An antibody Fv against the protein GrpE

The surface of GrpE that this antibody covers is largely helical. It mixes charged side chains with exposed leucine, methionine and valine, and its edge runs onto neighbouring strands and loops. Every structure here is computed rather than measured, and so is every change in binding, which comes from how a structure-predicting model scores each variant's interface.

Here is the target: MSEEKQTVEQNETEEQEIIEEQAAADEQQEETNESELLQNQINELQGLLEEKENKLLRVQADFENYKRRSRLEMEASQKYRSQNIVTDLLPALDSFERALQVEADNEQTKSLLQGMEMVHRQLVEALKKEGVEAIEAVGQEFDPNLHQAVMQAEDENYGSNIVVEEMQKGYKLKDRVIRPSMVKVNQ

And here is the starting antibody: VH: QVQLVQSGAEVKKPGSSVKVSCKASGGTFSEDSFHWVRQAPGQGLEYLGYIIAWFGRTNYNEKFKGRVTITADKSTSTAYMELSSLRSEDTAVYYCARDLYFTPDTYFDYWGQGTMVTVSS VL: DVVMTQSPLSLPVTLGQPASISCRSSQSLDDAFFDMFLYWFQQRPGQSPRRLIYKVSNLDSGVPDRFSGSGSGTDFTLKISRVEAEDVGVYYCMQTNYFLSTFGQGTKLEIK

Modelled complex:
């Protein structure tokens, strides 16, 4: 009677301990699975956050580049606002200078031409105040950005590739060429 | 710096000609006007005429009509004044002076050193 | 031609005292369309002329502020507020409003 009762009690106790160990392991495994799921969600949200931060930085950089370009374009527009009227005045200025090359043989015409020379000087001075300057030509090395070669020369007084004569005056508005000089260039 | 350097002193006989040079440096020659003035010994200043290098236009004092010729040579950046049929009364120091077209208020602000021309038999 | 008449032609001045030179044109330089192109030059002994004043009253760079110019129409004046030894020389006025550019006779300034 005593040995059977002890054997039965020992078996029941061992079964109870096994059940408790399995319940604790199942609970620990369930907590581990929840922790892994939350960590995967955290990793996914961090990835999305990084992606949005990278997009934000890219948009900010694009906006700063746009602002810089827009400012430079506005500054250029204000700097050269007179270009159209100056460009349209150049043929009239050319014609005025041709008219002033007339030789005078009487006092009245000499006085008139001197008065017109004063008007011409005032006109050129006004253009200079606006930032218009004639392009240097005779004696300069030929530069296709400033000069347009329309003739070639062989003049021993000049070096090779030097402008020997200005056929039509060129002009720039500040640092922009609005009309190149038409020139004769030495071989 | 703008500089005007004139040719040296000359001694000439009556009836001959003299050509005085004025070499410009430190600027753009083709954009300048060149003026010629003389001064007889112990006398005042007398204007002879000018050239506008921009398009070669000249004007002369009527007193010297037919005897004075003013020219400009862009290749050498040099202006010239030639006086012909010289007389003893033409003995003077001859000056060149200059103004800049693209710079306002430059009329006669730069002078050459002067060239003594002596006319004697 | 426009005749420019200076007065006096000889101007002896005591050091430190003021001097005044008059220049009168035969035609008015006052034009509704152009500035008055009236100039003053100084010629020191043995030197080329030097521009002092342009367009009546504008002082050139490097010219002492004791020099001043004034006037209009036909009457113009160069003033030196306190004459110094270096001011010795001949002073010329000139006009270029009209063809031909013309000089006054000159005023010789001397220290007495």

Antibody residues carry H: for the heavy chain or L: for the light chain, and are numbered sequentially along each. Residues without a prefix belong to GrpE. At the outset, CDR-H2 lies over Glu97, Leu100 and Glu117, CDR-H3 covers the stretch from His120 to Lys128, and the light chain rests around Gln114 and Met118. Each variant is made from the best design so far, which we call the template.

We begin with H:W54V/H:Y101R, which is inferior by the score. In the template, H:Trp54 hydrogen-bonds to Glu97 and leans on Ala134 and Lys169, while H:Tyr101 hydrogen-bonds to His120 and lies against Arg121. The variant cannot be placed reliably, so its contacts are unknown. Losing two aromatic rings may hurt, as may a positive charge beside Arg121, but we cannot separate the two swaps.

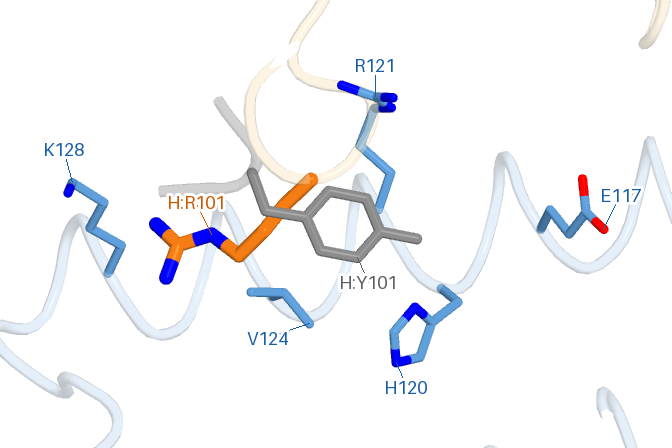
H:Y101R is overlaid on the template's pose, with the old side chain in gray, the new one in orange, and target residues including His120 and Arg121 in blue. In every panel, a dashed line is a polar contact in that particular model; the text follows the consensus of the predictions, so the two can differ.

With H:I52R, the modelled interface deteriorates. H:Ile52, in CDR-H2, sits against Glu117, and we might expect an arginine to pair with that acid. Yet no dependable binding geometry emerges. Glu117 already has a partner in H:Arg57, and a second long, charged side chain may simply lack room.

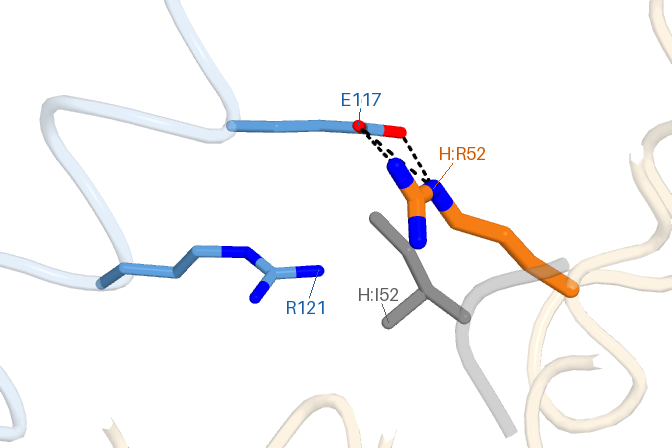
H:I52R is shown beside Glu117 and Arg121.

At the same position, H:I52F is inferior by the score. Phenylalanine keeps the hydrophobic character of the isoleucine that touches Glu117, but the complex is again uncertain. Since a neutral replacement also loses, size or shape seems a likelier problem than charge alone.

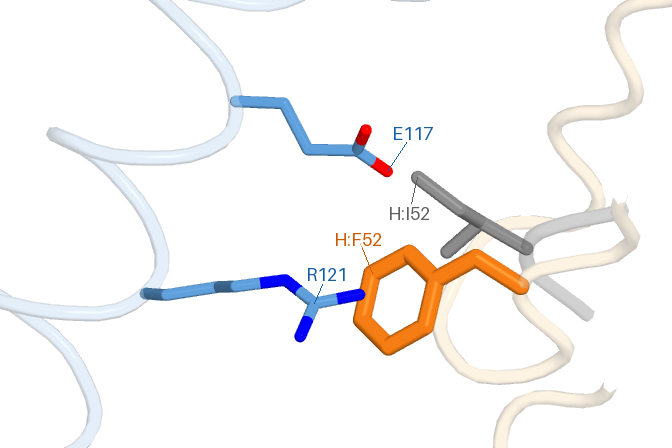
H:I52F appears with Glu117 and Arg121.

Over on the light chain, L:F99L makes the modelled interface deteriorate. L:Phe99, in CDR-L3, rests on Gln114 and also makes a backbone hydrogen bond with it. Leucine could in principle keep a backbone bond, so the loss may come from removing the broad, flat ring. We have no trustworthy arrangement of the variant to check this against.

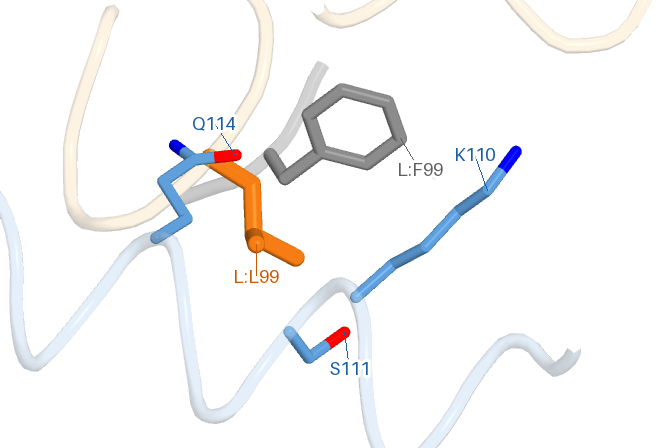
L:F99L is overlaid on the template's pose near Lys110, Ser111 and Gln114.

The pair H:Y50M/L:F34T is inferior by the score. H:Tyr50, in CDR-H2, lies against Glu117 and hydrogen-bonds to it, and L:Phe34, in CDR-L1, covers Met118, Val119 and Gln122. Methionine has no hydroxyl to offer the acid, and threonine is small and polar for such a greasy patch. Either could explain why the prediction no longer settles on a binding mode.

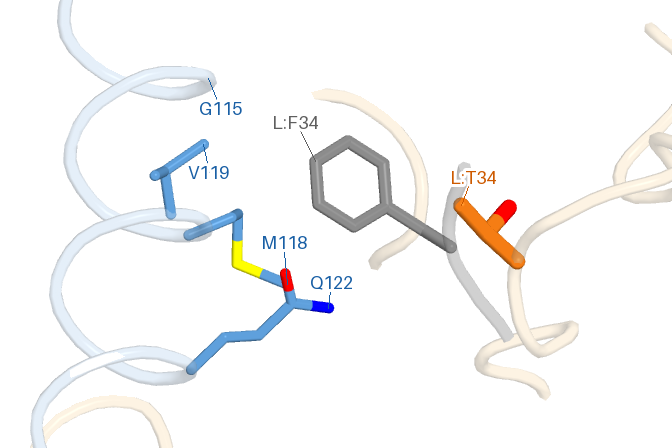
L:F34T is set on the template's pose alongside Met118, Val119 and Gln122.

Next comes H:N59W/L:F99L, and the modelled interface deteriorates. H:Asn59, in CDR-H2, only grazes Lys110, so a tryptophan might have added surface, but where it would lie is unresolved. The light-chain swap at the Gln114 contact already loses on its own. All we learn is that tryptophan does not rescue it.

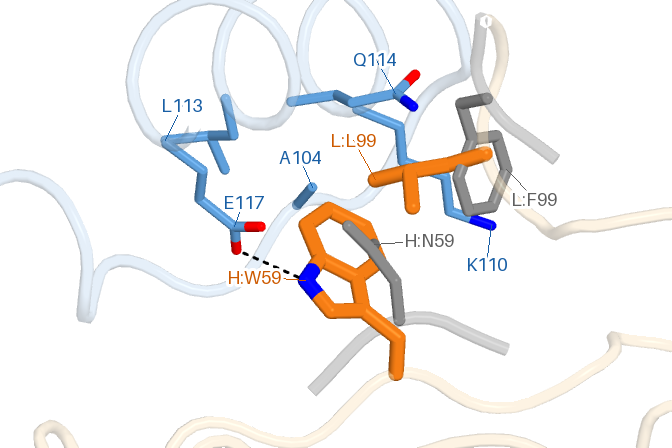
H:N59W/L:F99L is drawn with Lys110, Leu113, Gln114 and Glu117.

In CDR-H3, H:D99K/H:F102S proves inferior by the score. H:Asp99 forms a salt bridge with Arg121, and H:Phe102 lies across Val124 and Lys128. Lysine would turn an attraction into a repulsion, and serine would give up most of the ring's packing. Both are plausible costs, though the variant's position is too doubtful to show either.

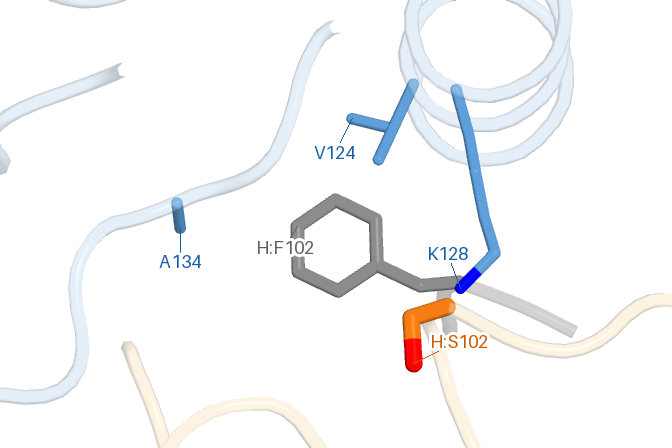
H:F102S is overlaid on the template's pose with Val124, Lys128 and Ala134.

When the swap is H:R57F, the modelled interface deteriorates. H:Arg57 does several jobs from CDR-H2: it forms a salt bridge with Glu117, touches Leu113, and hydrogen-bonds to the backbone of Leu100 and Val102. A phenyl ring can supply neither the charge nor those hydrogen bonds, which probably explains why no convincing complex is predicted.

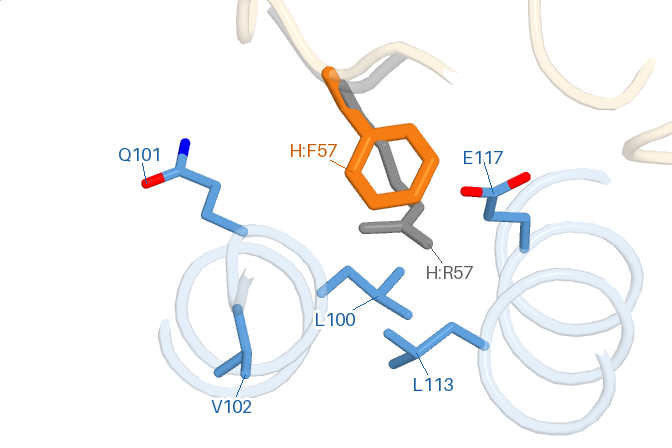
H:R57F is placed on the template's pose among Leu100, Val102, Leu113 and Glu117.

H:Y101L, by itself, is inferior by the score. Leucine lacks the hydroxyl that can bond to His120 and the aromatic face that suits Arg121. Its own contacts cannot be read with confidence, but the result suggests that hydrophobic bulk is not enough at this CDR-H3 position.

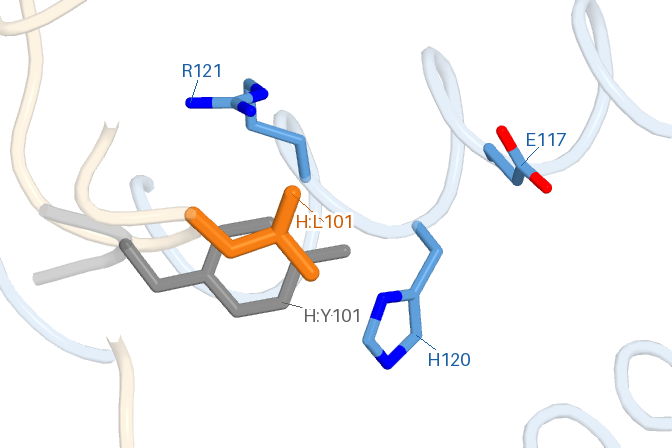
H:Y101L is overlaid on the template's pose beside Glu117, His120 and Arg121.

One residue along, we have H:F102Y, and the modelled interface improves greatly. The ring still lies on Val124 and Lys128, but now it also reaches Glu125, and the residue gains a hydrogen bond to Lys128. Tyrosine seems to suit a hydrophobic spot with a charged rim, because it preserves the packing and adds a polar tip.

Contacts shift elsewhere too, and may share in the gain. H:Ser30 now hydrogen-bonds to Glu136, H:Phe55 meets His120, and H:Trp54 trades its packing against Glu97 for Val124, while H:Arg57 lets go of Val102 and Leu113. This variant becomes the template.

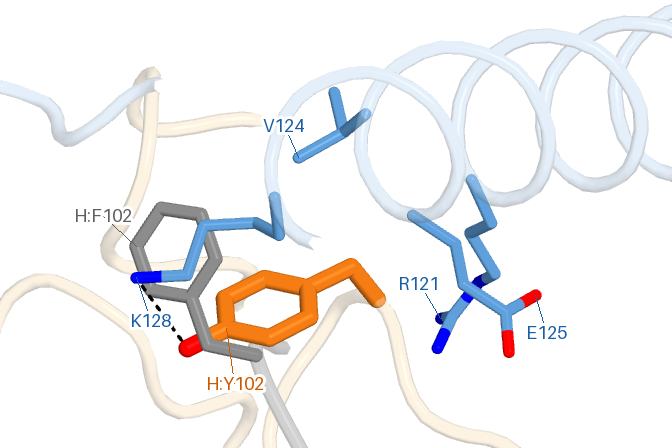
H:F102Y is shown with Arg121, Val124, Glu125 and Lys128, the earlier antibody overlaid on the variant's pose.

From there, H:Y101F/H:Y107R is far inferior by the score. Both CDR-H3 tyrosines touch Arg121 and hydrogen-bond with it in this template, H:Tyr101 by a backbone bond, and H:Tyr101 also bonds to His120. The swaps remove a hydroxyl near the histidine and would bring a positive charge up to the arginine. With no reliable placement, and both changes made together, we cannot apportion the damage.

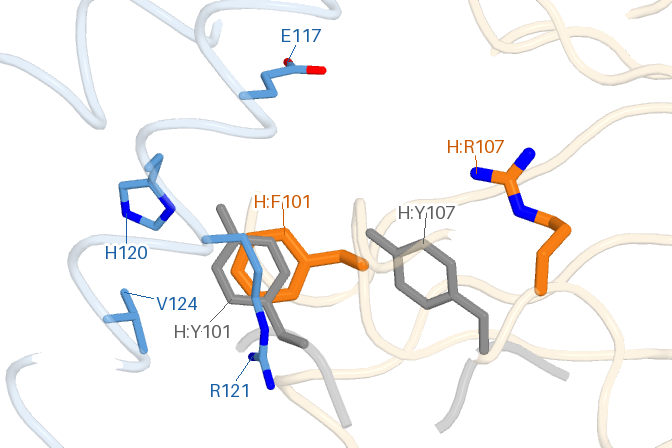
H:Y101F/H:Y107R appears with Glu117, His120, Arg121 and Val124.

With H:Y50H/L:F99R, the modelled interface deteriorates. Here we can see the new contacts. H:His50 has no lasting hold on the target, where tyrosine bonded to Glu117, whereas L:Arg99 lies against Gln114 as phenylalanine did. L:Tyr98 picks up Arg121, but H:Ile52 leaves Glu117 and H:Phe55 loses a backbone hydrogen bond with Gln101. Histidine may be too short to reach the acid, although the arginine could also contribute.

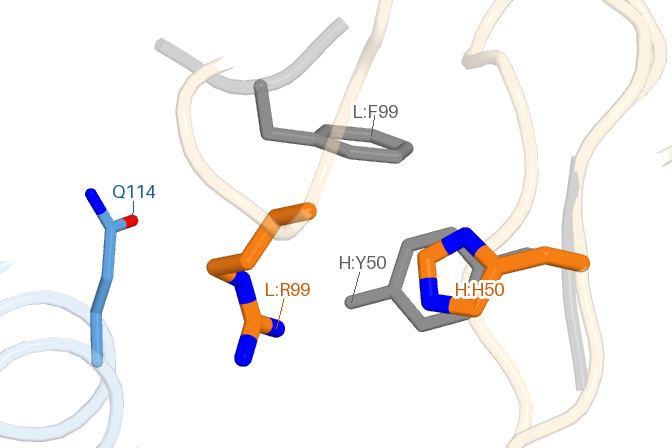
H:Y50H/L:F99R is shown with Gln114, the earlier antibody overlaid on the variant's pose.

Now take H:Y50M/L:T96V, which is far inferior by the score. Methionine again removes the hydroxyl that serves Glu117. L:Thr96, in CDR-L3, only brushes Gln114 and Met118, and valine is similar in size but nonpolar. The prediction leaves this complex unsettled. Every variant that replaces H:Tyr50 has lost, which points toward that tyrosine, but each has carried a second swap.

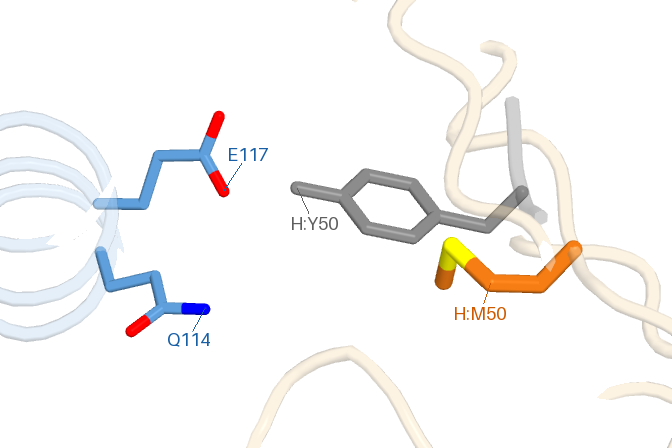
H:Y50M is drawn next to Gln114 and Glu117.

H:R57P makes the modelled interface deteriorate. In this template the arginine touches Leu100, bonds to its backbone and pairs with Glu117. Proline exchanges all of that for a contact with Gln101. As with phenylalanine earlier, the likely lesson is that this site needs a long, positive hydrogen-bond donor.

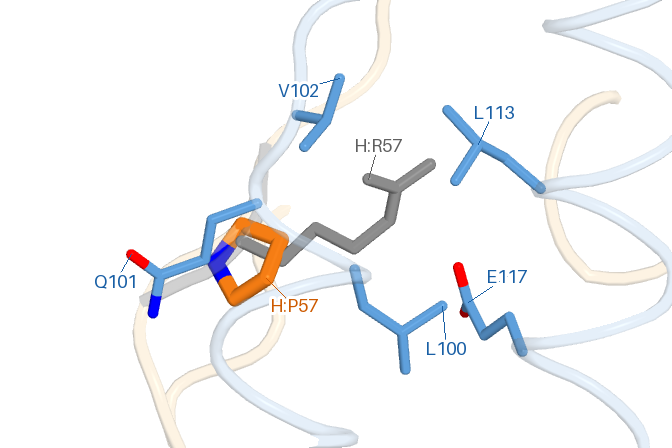
H:R57P is seen with Leu100, Gln101, Val102 and Glu117.

The pair H:T103N/L:A32E is superior by the score. Neither position, one in CDR-H3 and the other in CDR-L1, stays in contact with GrpE before or after, so the contacts do not explain the gain. An effect on loop shape or overall charge is possible, and we cannot credit either swap alone. Both join H:F102Y in the template.

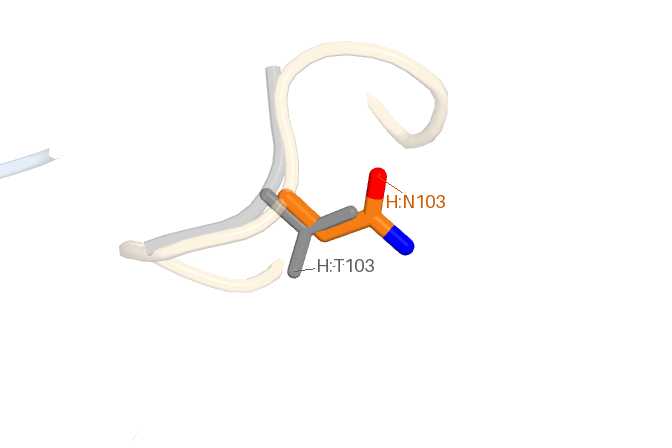
H:T103N is shown with no target residue near enough to draw.

Back in CDR-H2, H:I52W makes the modelled interface deteriorate sharply. The compact isoleucine against Glu117 gives way to the largest side chain of all, and the antibody finds no credible seat. Arginine, phenylalanine and tryptophan are all bigger than isoleucine, so a cramped site would account for all three results.

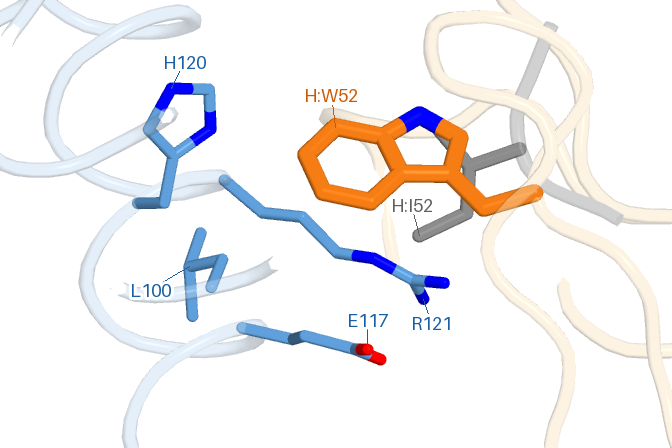
H:I52W appears among Leu100, Glu117, His120 and Arg121.

In the same loop, H:W54S/H:F55I is far inferior by the score. H:Trp54 hydrogen-bonds to Glu97, spreads over Val124, Ala134 and Lys169, and makes a backbone bond with that lysine. Serine merely skims Lys169. H:Ile55 keeps the phenylalanine's contacts with Glu97 and Leu100 and its backbone bond with Gln101, but loses His120. Elsewhere, H:Arg57 settles against Leu100 and H:Lys74 no longer sits close to the like charge of Lys169, evidently without compensating. The contacts suggest that tryptophan is the larger loss, though no variant isolates it.

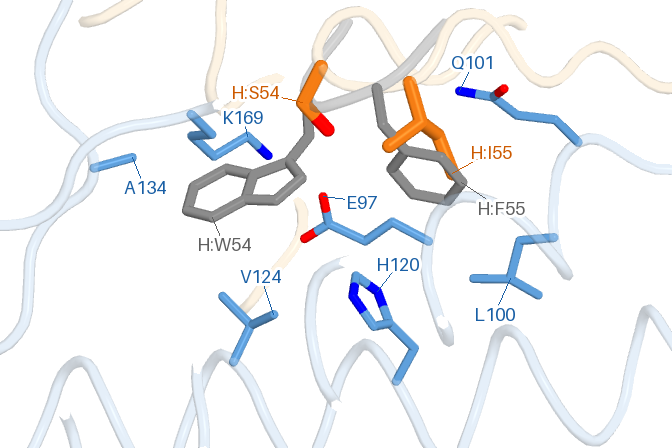
H:W54S/H:F55I is drawn with Glu97, Leu100, His120, Val124, Ala134 and Lys169.

So the best design overall is H:F102Y/H:T103N/L:A32E. It is far superior to the start by the score, and its interface is predicted with moderate confidence.

Here is its sequence: VH: QVQLVQSGAEVKKPGSSVKVSCKASGGTFSEDSFHWVRQAPGQGLEYLGYIIAWFGRTNYNEKFKGRVTITADKSTSTAYMELSSLRSEDTAVYYCARDLYYNPDTYFDYWGQGTMVTVSS VL: DVVMTQSPLSLPVTLGQPASISCRSSQSLDDEFFDMFLYWFQQRPGQSPRRLIYKVSNLDSGVPDRFSGSGSGTDFTLKISRVEAEDVGVYYCMQTNYFLSTFGQGTKLEIK

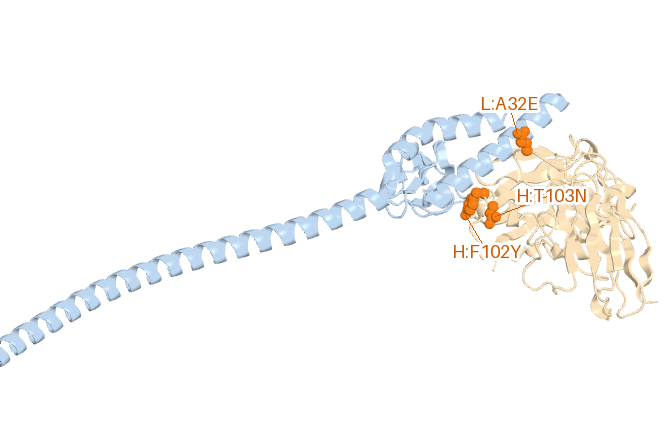
The whole final complex has GrpE in pale blue and the antibody in pale orange, with the side chains that differ from the start as orange spheres.

What, then, does GrpE want from a binder? The predictions favor matching the two charges at the centre of the site. Glu117 takes a positive partner in H:Arg57, a hydroxyl from H:Tyr50 and a compact hydrophobic neighbour in H:Ile52. Arg121 takes a negative partner in H:Asp99, with the rings of H:Tyr101 and H:Tyr107 alongside.

Around that centre, they favor aromatic side chains: H:Trp54 and H:Phe55 toward Glu97, L:Phe34 and L:Phe37 on Met118, and L:Phe99 on Gln114. The clearest gain comes from H:Tyr102, which keeps a ring on Val124 while bonding to Lys128. H:Asn103 and L:Glu32 are worth keeping as a pair, though we cannot say why.

Single swaps argue against enlarging H:Ile52, making H:Arg57 nonpolar, or trading the rings of H:Tyr101 and L:Phe99 for leucine. Paired swaps warn, less directly, against adding positive charge near Arg121 or shrinking the other aromatic contacts that were tested. On this surface, the predictions favor keeping the existing rings and salt bridges, and adding a polar group where the target has a partner within reach.